# Changing a minibinder against an archaeal DUF35 protein

The target was a DUF35 domain-containing protein from Archaea, possibly a single domain of it. Its site was a patch of strands bordered by loops and short helices.

Target sequence: MSVGEKYVSKNKQPLVNEIPYSILYKHSYGEVSPFFVGLSKKKLLGTVCRNREKHRNGKDLLFLPPRADCPECLAEVTEWVDLTDADIRIYTFTTAYFAGETFLNKVPFTLINIDVQGYDNSYSKLTSILVVDEPGEINISRDEIKIGMKIKPKFRDVPLEKIDASALYFVPAEKP

Starting binder, 79 residues: GVSLQEALALVESVLRPLFDRGYIEVADVERDPRGDVVVILYPGDMPESEYDRLRGIRIVVDRYGQVRAMTAEEVAAFN

This is the structural model for those sequences.
């Protein structure tokens, strides 16, 4: 049993795994976080603050994972947006390798941070993995991975009672 | 800040498919001098006799809970 699963199991409210992505708003959104309900329904939901005139860059601020308070204008953030079909691109990526020939079949894997077009993403800290679009396929050729590459979210069937960030992963939006 | 336990839980959540397949395992969790948490991963089949020689994959969790992997260049400079 991992340390993280132990603490989540002992301290969680129903339907909520405590997820560090939302540490800045540790308060529950009631019994069920809309973000995690969204994942269980194959939706990627974020929140947005549209007080552009009060923002540093004059743009709508996207929060993914969601936030309930805007760090620039300090207003409560109550508007949710469905980003499932949005234009999402790789902002940064890191492909992880282990040395040694015996491990080549188990790696590489790629961690990504995403960028949603049309928003200021400065406070969107979502991290996920980039995989091939098949169950059980976690490797992708690193020669095909580029900053700005278009991607789309995918969702594993995870019961809402056990939902966490692993329900979400990303695949290339267009085959190379 | 993010506690060591919270950081570990986040990393395991993000990478659960790899953990479930036995591709990776947690070798160590530590806080770096900047206050970020570093989770060190080894291959799941690695003999324990190799642990001291392998640098592993280093996953950084910053004070805001953002997760990223260190690049090979960062791992080289870190050590």
């Amino acid at each position: 049993m991992s340390v993280g699963e132990k603490y989540v199991s002992k301290n969680k409210q129903p339907l909520v795994n405590e997820i560090p992505y939302s540490i800045l708003y540790k308060h529950s959104y009631g019994e069920v976080s809309p973000f995690f309900v969204g994942l269980s329904k194959k939706k990627l939901l974020g929140t947005v603050c549209r007080n552009r005139e009060k923002h540093r860059n004059g743009k709508d601020l996207l929060f993914l994972p969601p936030r309930a308070d805007c760090p620039e204008c300090l207003a409560e953030v109550t508007e949710w947006v469905d980003l499932t079909d949005a234009d999402i691109r790789i902002y940064t990526f890191t492909t992880a390798y282990f040395a040694g020939e015996t491990f080549l079949n188990k790696v590489p894997f790629t961690l990504i941070n995403i960028d949603v077009q049309g928003y200021d993403n400065s406070y969107s800290k979502l991290t996920s993995i980039l995989v091939v679009d098949e169950p059980g396929e976690i490797n992708i050729s690193r020669d095909e991975i580029k900053i700005g590459m278009k991607i789309k979210p995918k969702f594993r069937d995870v019961p809402l009672e056990k939902i966490d960030a692993s329900a979400l992963y990303f695949v290339p939006a267009e085959k190379p | 800040g993010v506690s060591l336990q919270e950081a570990l839980a986040l990393v395991e959540s993000v990478l659960r498919p790899l953990f479930d397949r036995g591709y990776i395992e947690v070798a160590d969790v530590e806080r770096d001098p900047r206050g970020d948490v570093v989770v060190i991963l080894y291959p799941g089949d690695m003999p324990e006799s190799e642990y001291d020689r392998l640098r592993g994959i280093r996953i950084v969790v910053d004070r805001y809970g953002q997760v990223r992997a260190m690049t090979a260049e960062e791992v080289a400079a870190f050590n």

All structures were computed, and every verdict on binding was a prediction from those models, never a measurement. Each trial changed the baseline, the best binder so far.

## Trial 1: A9G/R21L

In the binder's first helix, A9 had no steady contact, while R21 lay against target G136 and hydrogen-bonded to its backbone. A9G/R21L was predicted to bind more weakly than the baseline and had no reliable pose. Leucine cannot supply that side-chain bond, and glycine may have loosened the helix.

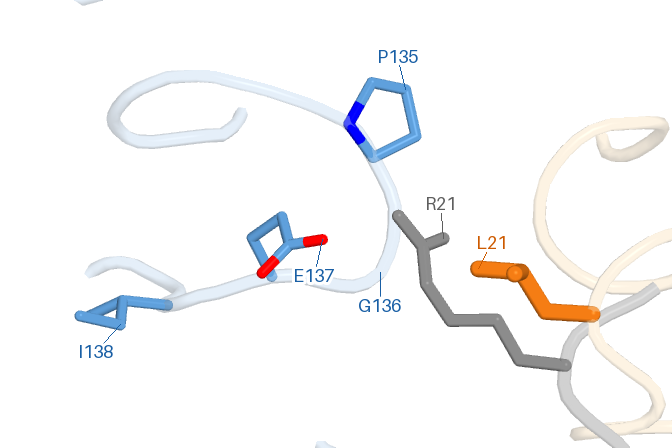
R21L near target G136 and I138, with the old side chain gray, the new one orange and target residues blue. The close-ups each come from a single predicted structure, whose polar contacts are dashed; some don't hold up in repeat predictions, and the text doesn't count them.

## Trial 2: R58Y/G65F

R58, on the binder's third strand, made no lasting contact; G65, on the fourth, grazed target P20 and Y21. The changes reinforced the predicted interaction, and both were carried forward. Y58 stayed unengaged, while F65 brushed target L24, H27 and T127. The pose shifted, bringing binder V67 against target L111 and ending binder R16's packing on target S166. Better strand packing may have helped, though neither change was isolated.

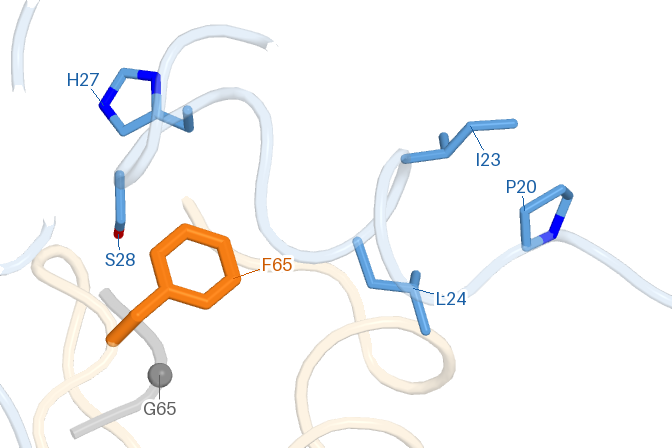
G65F near target P20, L24 and H27.

## Trial 3: R31L/R68L

Binder R31, on the first strand, had no steady partner, and R68, on the fourth, lightly touched target T94 and L111. After these changes, predicted affinity was far lower, with no dependable pose. Such sparse contacts did not explain the loss.

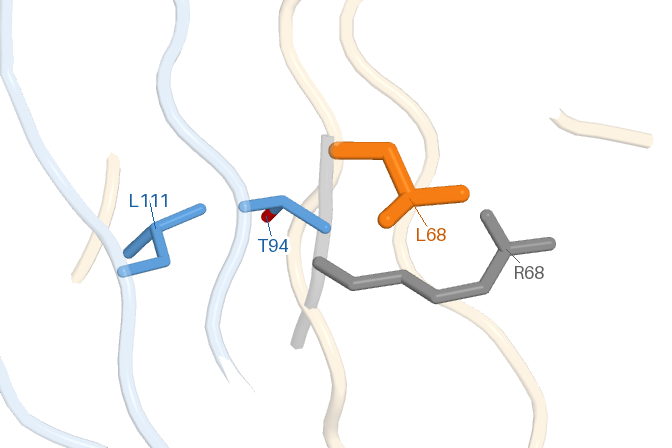
R68L overlaid on the baseline pose, near target T94 and L111.

## Trial 4: D28Y/P43L

Binder D28, on the first strand, rested against target K6; P43, on the second, packed against target F98 and F103. Built from the baseline, this variant was predicted to be much the weaker binder and could not be placed confidently. Losing an acid beside lysine, or a rigid ring against aromatics, could have contributed.

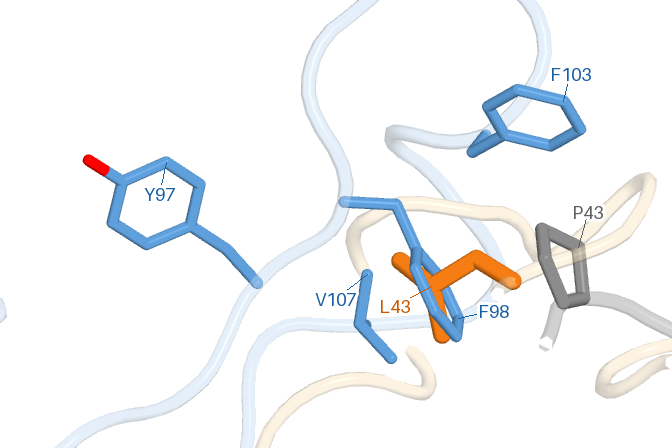
P43L overlaid on the baseline pose, near target F98 and F103.

## Trial 5: P17I/Y42D

P17, in the binder's first helix, leaned on target R156, and Y42, on the second strand, grazed target F98. P17I/Y42D was a far weaker binder in the model, with an uncertain pose. Removing proline may have reshaped the helix, while aspartate generally suits strands poorly.

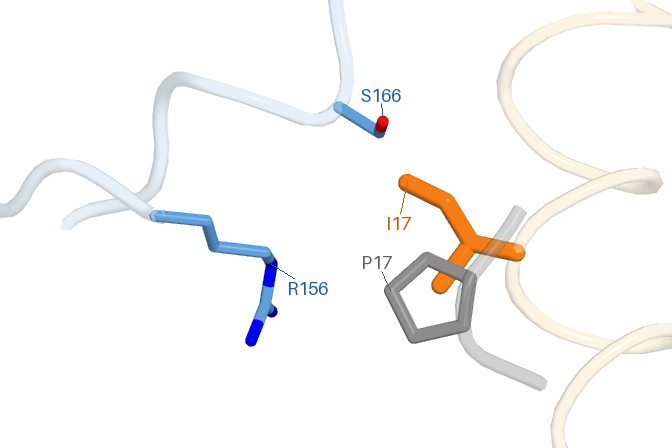
P17I overlaid on the baseline pose, near target R156 and S166.

## Trial 6: R16Q/F65V

Binder R16, in the first helix, packed against target Y21 and formed a salt bridge with target D164. F65 brushed target L24, H27 and T127. The changes severely undermined the predicted interaction, leaving no trustworthy pose. Glutamine lacked the charge and valine the ring's reach, but their effects could not be separated.

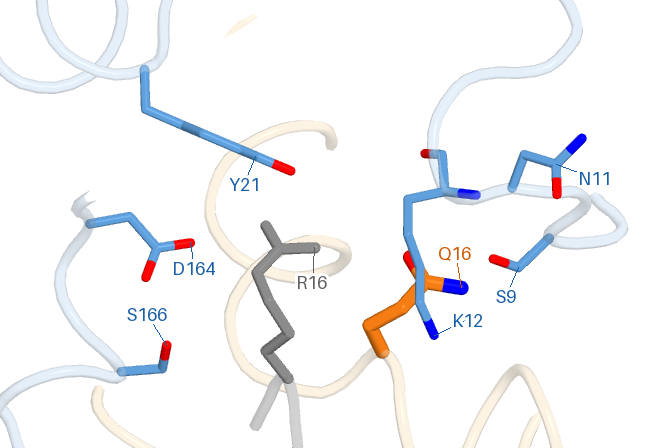
R16Q overlaid on the baseline pose, near target Y21 and D164.

## Trial 7: L15N/F65L

Binder L15, in the first helix, packed against target F109, and F65 had the same light contacts. Afterwards, computed affinity was much lower and the pose unresolved. Polar asparagine probably suited the aromatic surface poorly, although this was also another loss involving removal of F65.

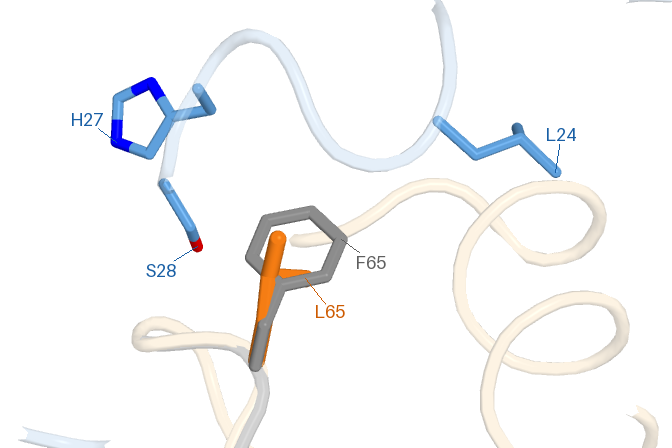
F65L overlaid on the baseline pose, near target L24 and H27.

## Trial 8: E12Q/V67L

Binder E12, in the first helix, had no regular partner. V67 packed against target L111 and T127, with a backbone hydrogen bond to the latter. This variant was predicted to be the stronger binder and became the baseline.

L67 kept those contacts and added a backbone bond to target N113, while Q12 grazed target N17. As the pose shifted, binder R16 regained target S166 and binder S13 lost its bond to target A165. The longer leucine may have seated the strand better, though Q12 could also have contributed.

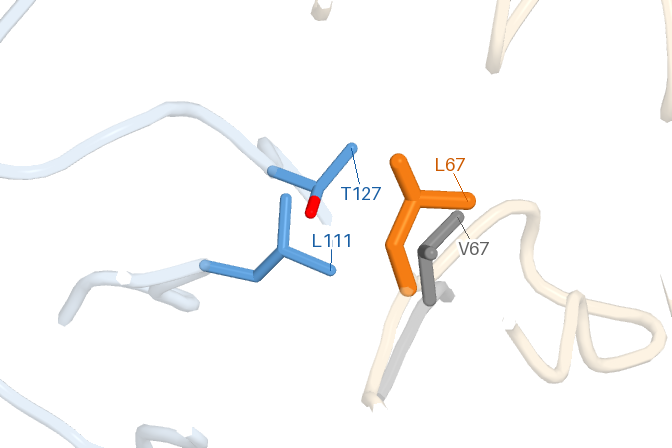
V67L beside target L111 and T127.

## Trial 9: L41A/Y51V

Binder L41, on the second strand, just reached target F98 and F109; Y51, in the second helix, had no stable target contact. L41A/Y51V was expected to bind far more weakly and yielded no reliable pose. Shrinking both side chains perhaps weakened the binder's own packing.

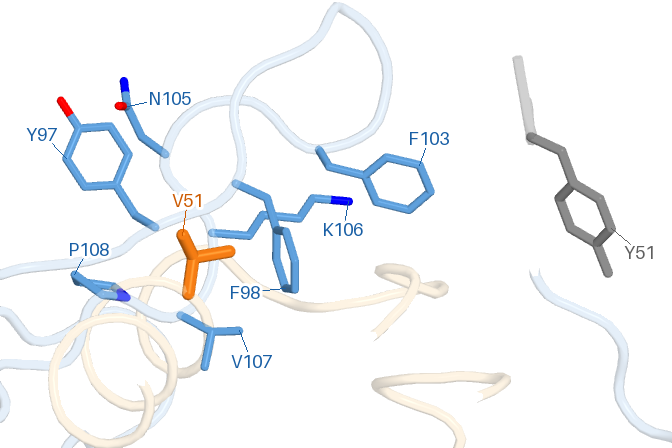
Y51V overlaid on the baseline pose, near target F98 and F103.

## Trial 10: R16N/V29L

Binder R16 formed its salt bridge with target D164 and lay against target S166; V29, on the first strand, was unengaged. The predicted interaction was essentially undisturbed, and the baseline stayed. N16 hydrogen-bonded to target D164, and L29 grazed target L15. In the shifted pose, binder L8 gained target L15 while binder M46 lost target F103. The salt bridge thus seemed replaceable, at least in this pairing.

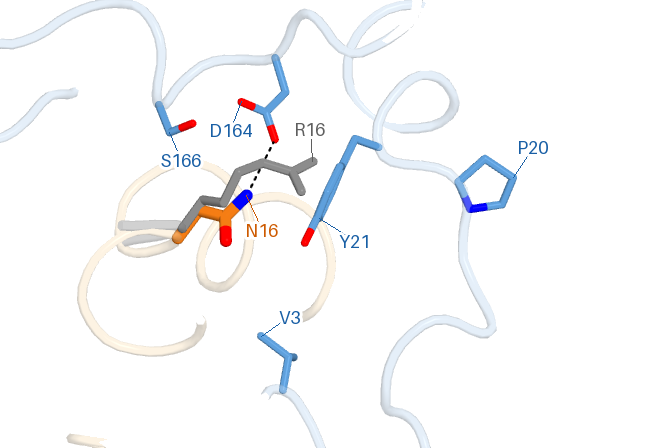
R16N near target D164 and S166.

## Trial 11: E25R/E50D

Binder E25, on the first strand, had no persistent contact, while E50, in the second helix, lay against target F103. After these changes, predicted affinity fell steeply and the pose was uncertain. Shorter aspartate may have missed the ring, or the new arginine may have been repelled by nearby target K10.

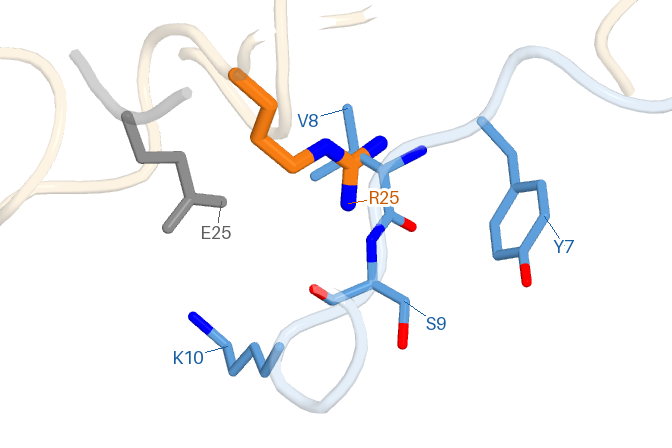
E25R overlaid on the baseline pose, near target Y7 and K10.

## Trial 12: L15I/R68E

Binder L15 packed against target F109, and R68 against target T94. This variant was modelled as much the weaker binder. It adopted a different pose in which neither new residue held a steady contact. Isoleucine's different branching or the charge reversal could have disrupted the original fit.

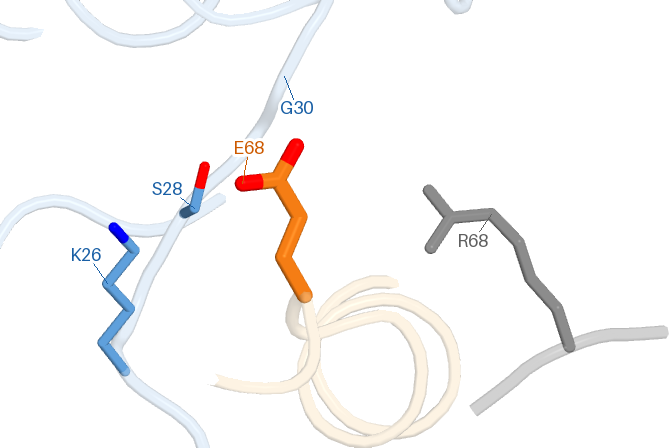
R68E, with the old binder overlaid on the new pose, near target K26, S28 and G30.

## Trial 13: L10V/R68L

Binder L10, in the first helix, rested on target Y21 and T127, and R68 on target T94. L10V/R68L was predicted to bind far more weakly, without a credible pose. Valine may have been too short, but every replacement of R68 had accompanied a large loss, suggesting that arginine mattered too.

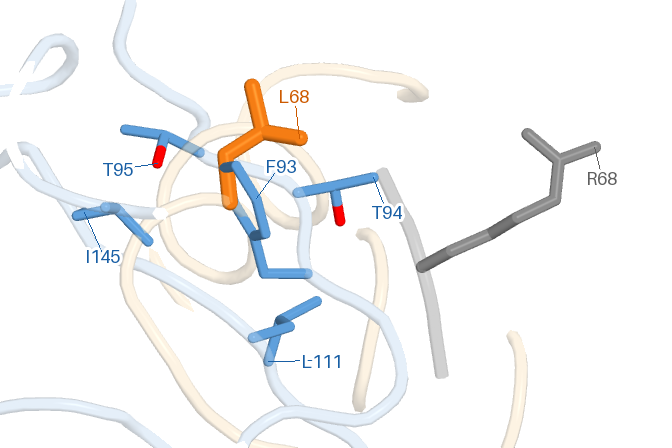
R68L overlaid on the baseline pose, near target T94 and L111.

## Trial 14: V14I/R55P

Binder V14, in the first helix, packed against target S128; R55, in a loop, had no steady partner. The changes strengthened the modelled interaction and entered the baseline together. The pose shifted, and I14 packed against target T127 while P55 remained unengaged. Isoleucine may have filled the space better, or proline may have stiffened the loop.

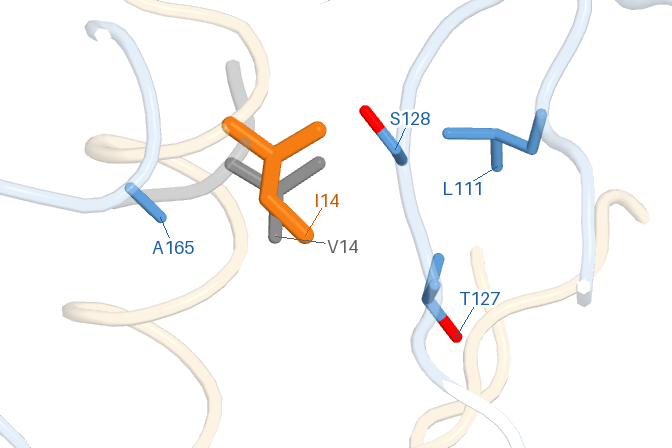
V14I near target T127 and S128.

## Trial 15: S13H/E48Y

Binder S13, in the first helix, lay against target D164 and hydrogen-bonded to it and to the backbones of target A165 and S166. E48, in the second helix, rested on target K10. Following these changes, predicted affinity was far lower.

H13 kept only the packing on target D164, Y48 had no lasting contact, and the shifted pose separated binder R68 from target T94. Histidine was probably too bulky for serine's bonding network, though losing the acid beside lysine may also have hurt.

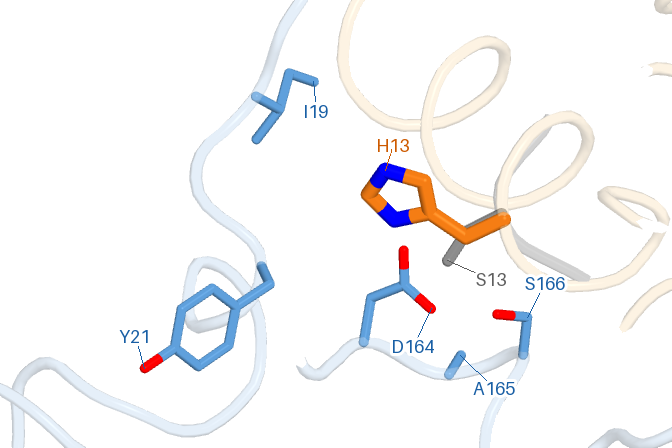
S13H near target D164, A165 and S166.

## Trial 16: L8I/R21T

In the binder's first helix, L8 packed against target L15, while R21 now only skimmed target G136 and I138. The variant was predicted to be neither stronger nor weaker and was not kept. Both new residues lacked steady contacts, and the pose shifted. Binder L18 lost target I138, but binder Y23 gained packing on target F98 and V107 and a bond to the latter's backbone, perhaps compensating.

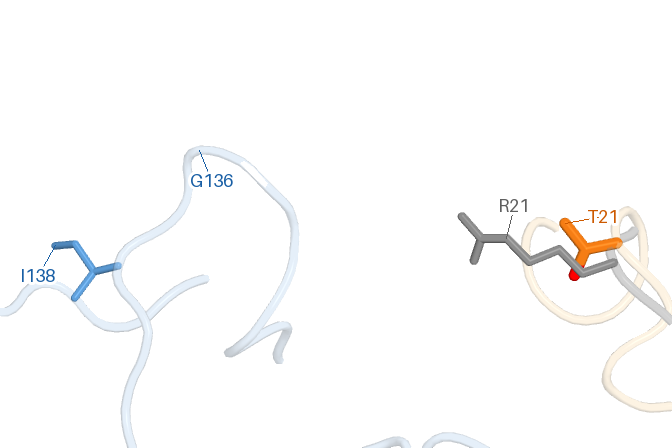
R21T near target G136 and I138.

## Trial 17: E6D/P43L

Binder E6, in the first helix, had no steady contact, and P43 packed against target F98 and F103. E6D/P43L was predicted to bind more weakly than the baseline. In a shifted pose, D6 grazed target H27, and L43 kept target F98 but exchanged F103 for L104. Both trials containing P43L lost ground, suggesting that proline fitted the aromatic pair better.

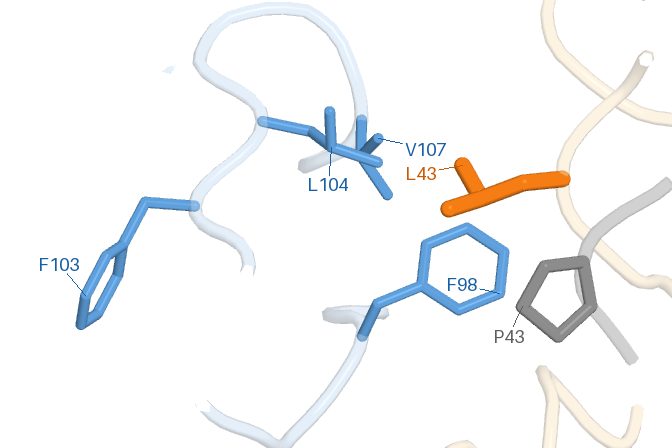
P43L near target F98, F103 and L104.

## What this target wants from a binder

The best design came from trial 14 and carried E12Q/V14I/R55P/R58Y/G65F/V67L. It was predicted to bind far better than the start, with a confidently modelled interface.

Final sequence: GVSLQEALALVQSILRPLFDRGYIEVADVERDPRGDVVVILYPGDMPESEYDRLPGIYIVVDRYFQLRAMTAEEVAAFN

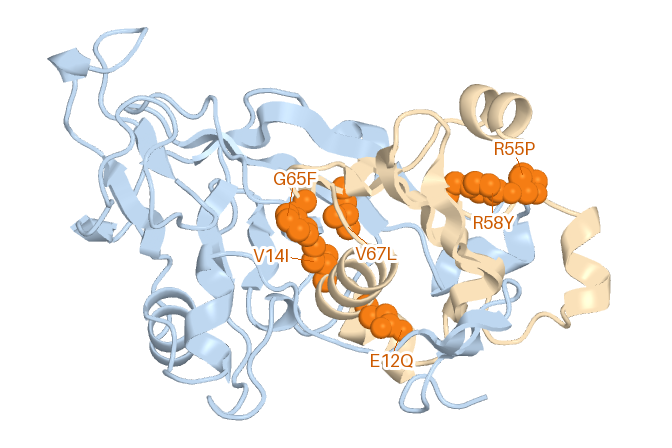
The final complex, with the target pale blue, the binder pale orange and changed side chains as orange spheres.

The predictions favored well-fitted nonpolar side chains: binder L15, L18, I57 and I59 against target F109; binder I24, P43, M46 and L54 around target F98 and F103; and binder I14 and L67 at target T127. Backbone hydrogen bonds from binder L67 and A69 to target T127 and T94 secured the fourth strand, where aromatic F65 and long, basic R68 appeared worth keeping.

At target D164 through S166, the models favored a small hydroxyl at binder position 13 and a hydrogen-bond donor at 16, either arginine or asparagine. Acidic binder D45 and E48 met target K106 and K10.

The predictions argued against enlarging binder S13, replacing L15, P43, F65 or R68, and trimming L41 and Y51. Because changes always came in pairs, each preference remained an inference.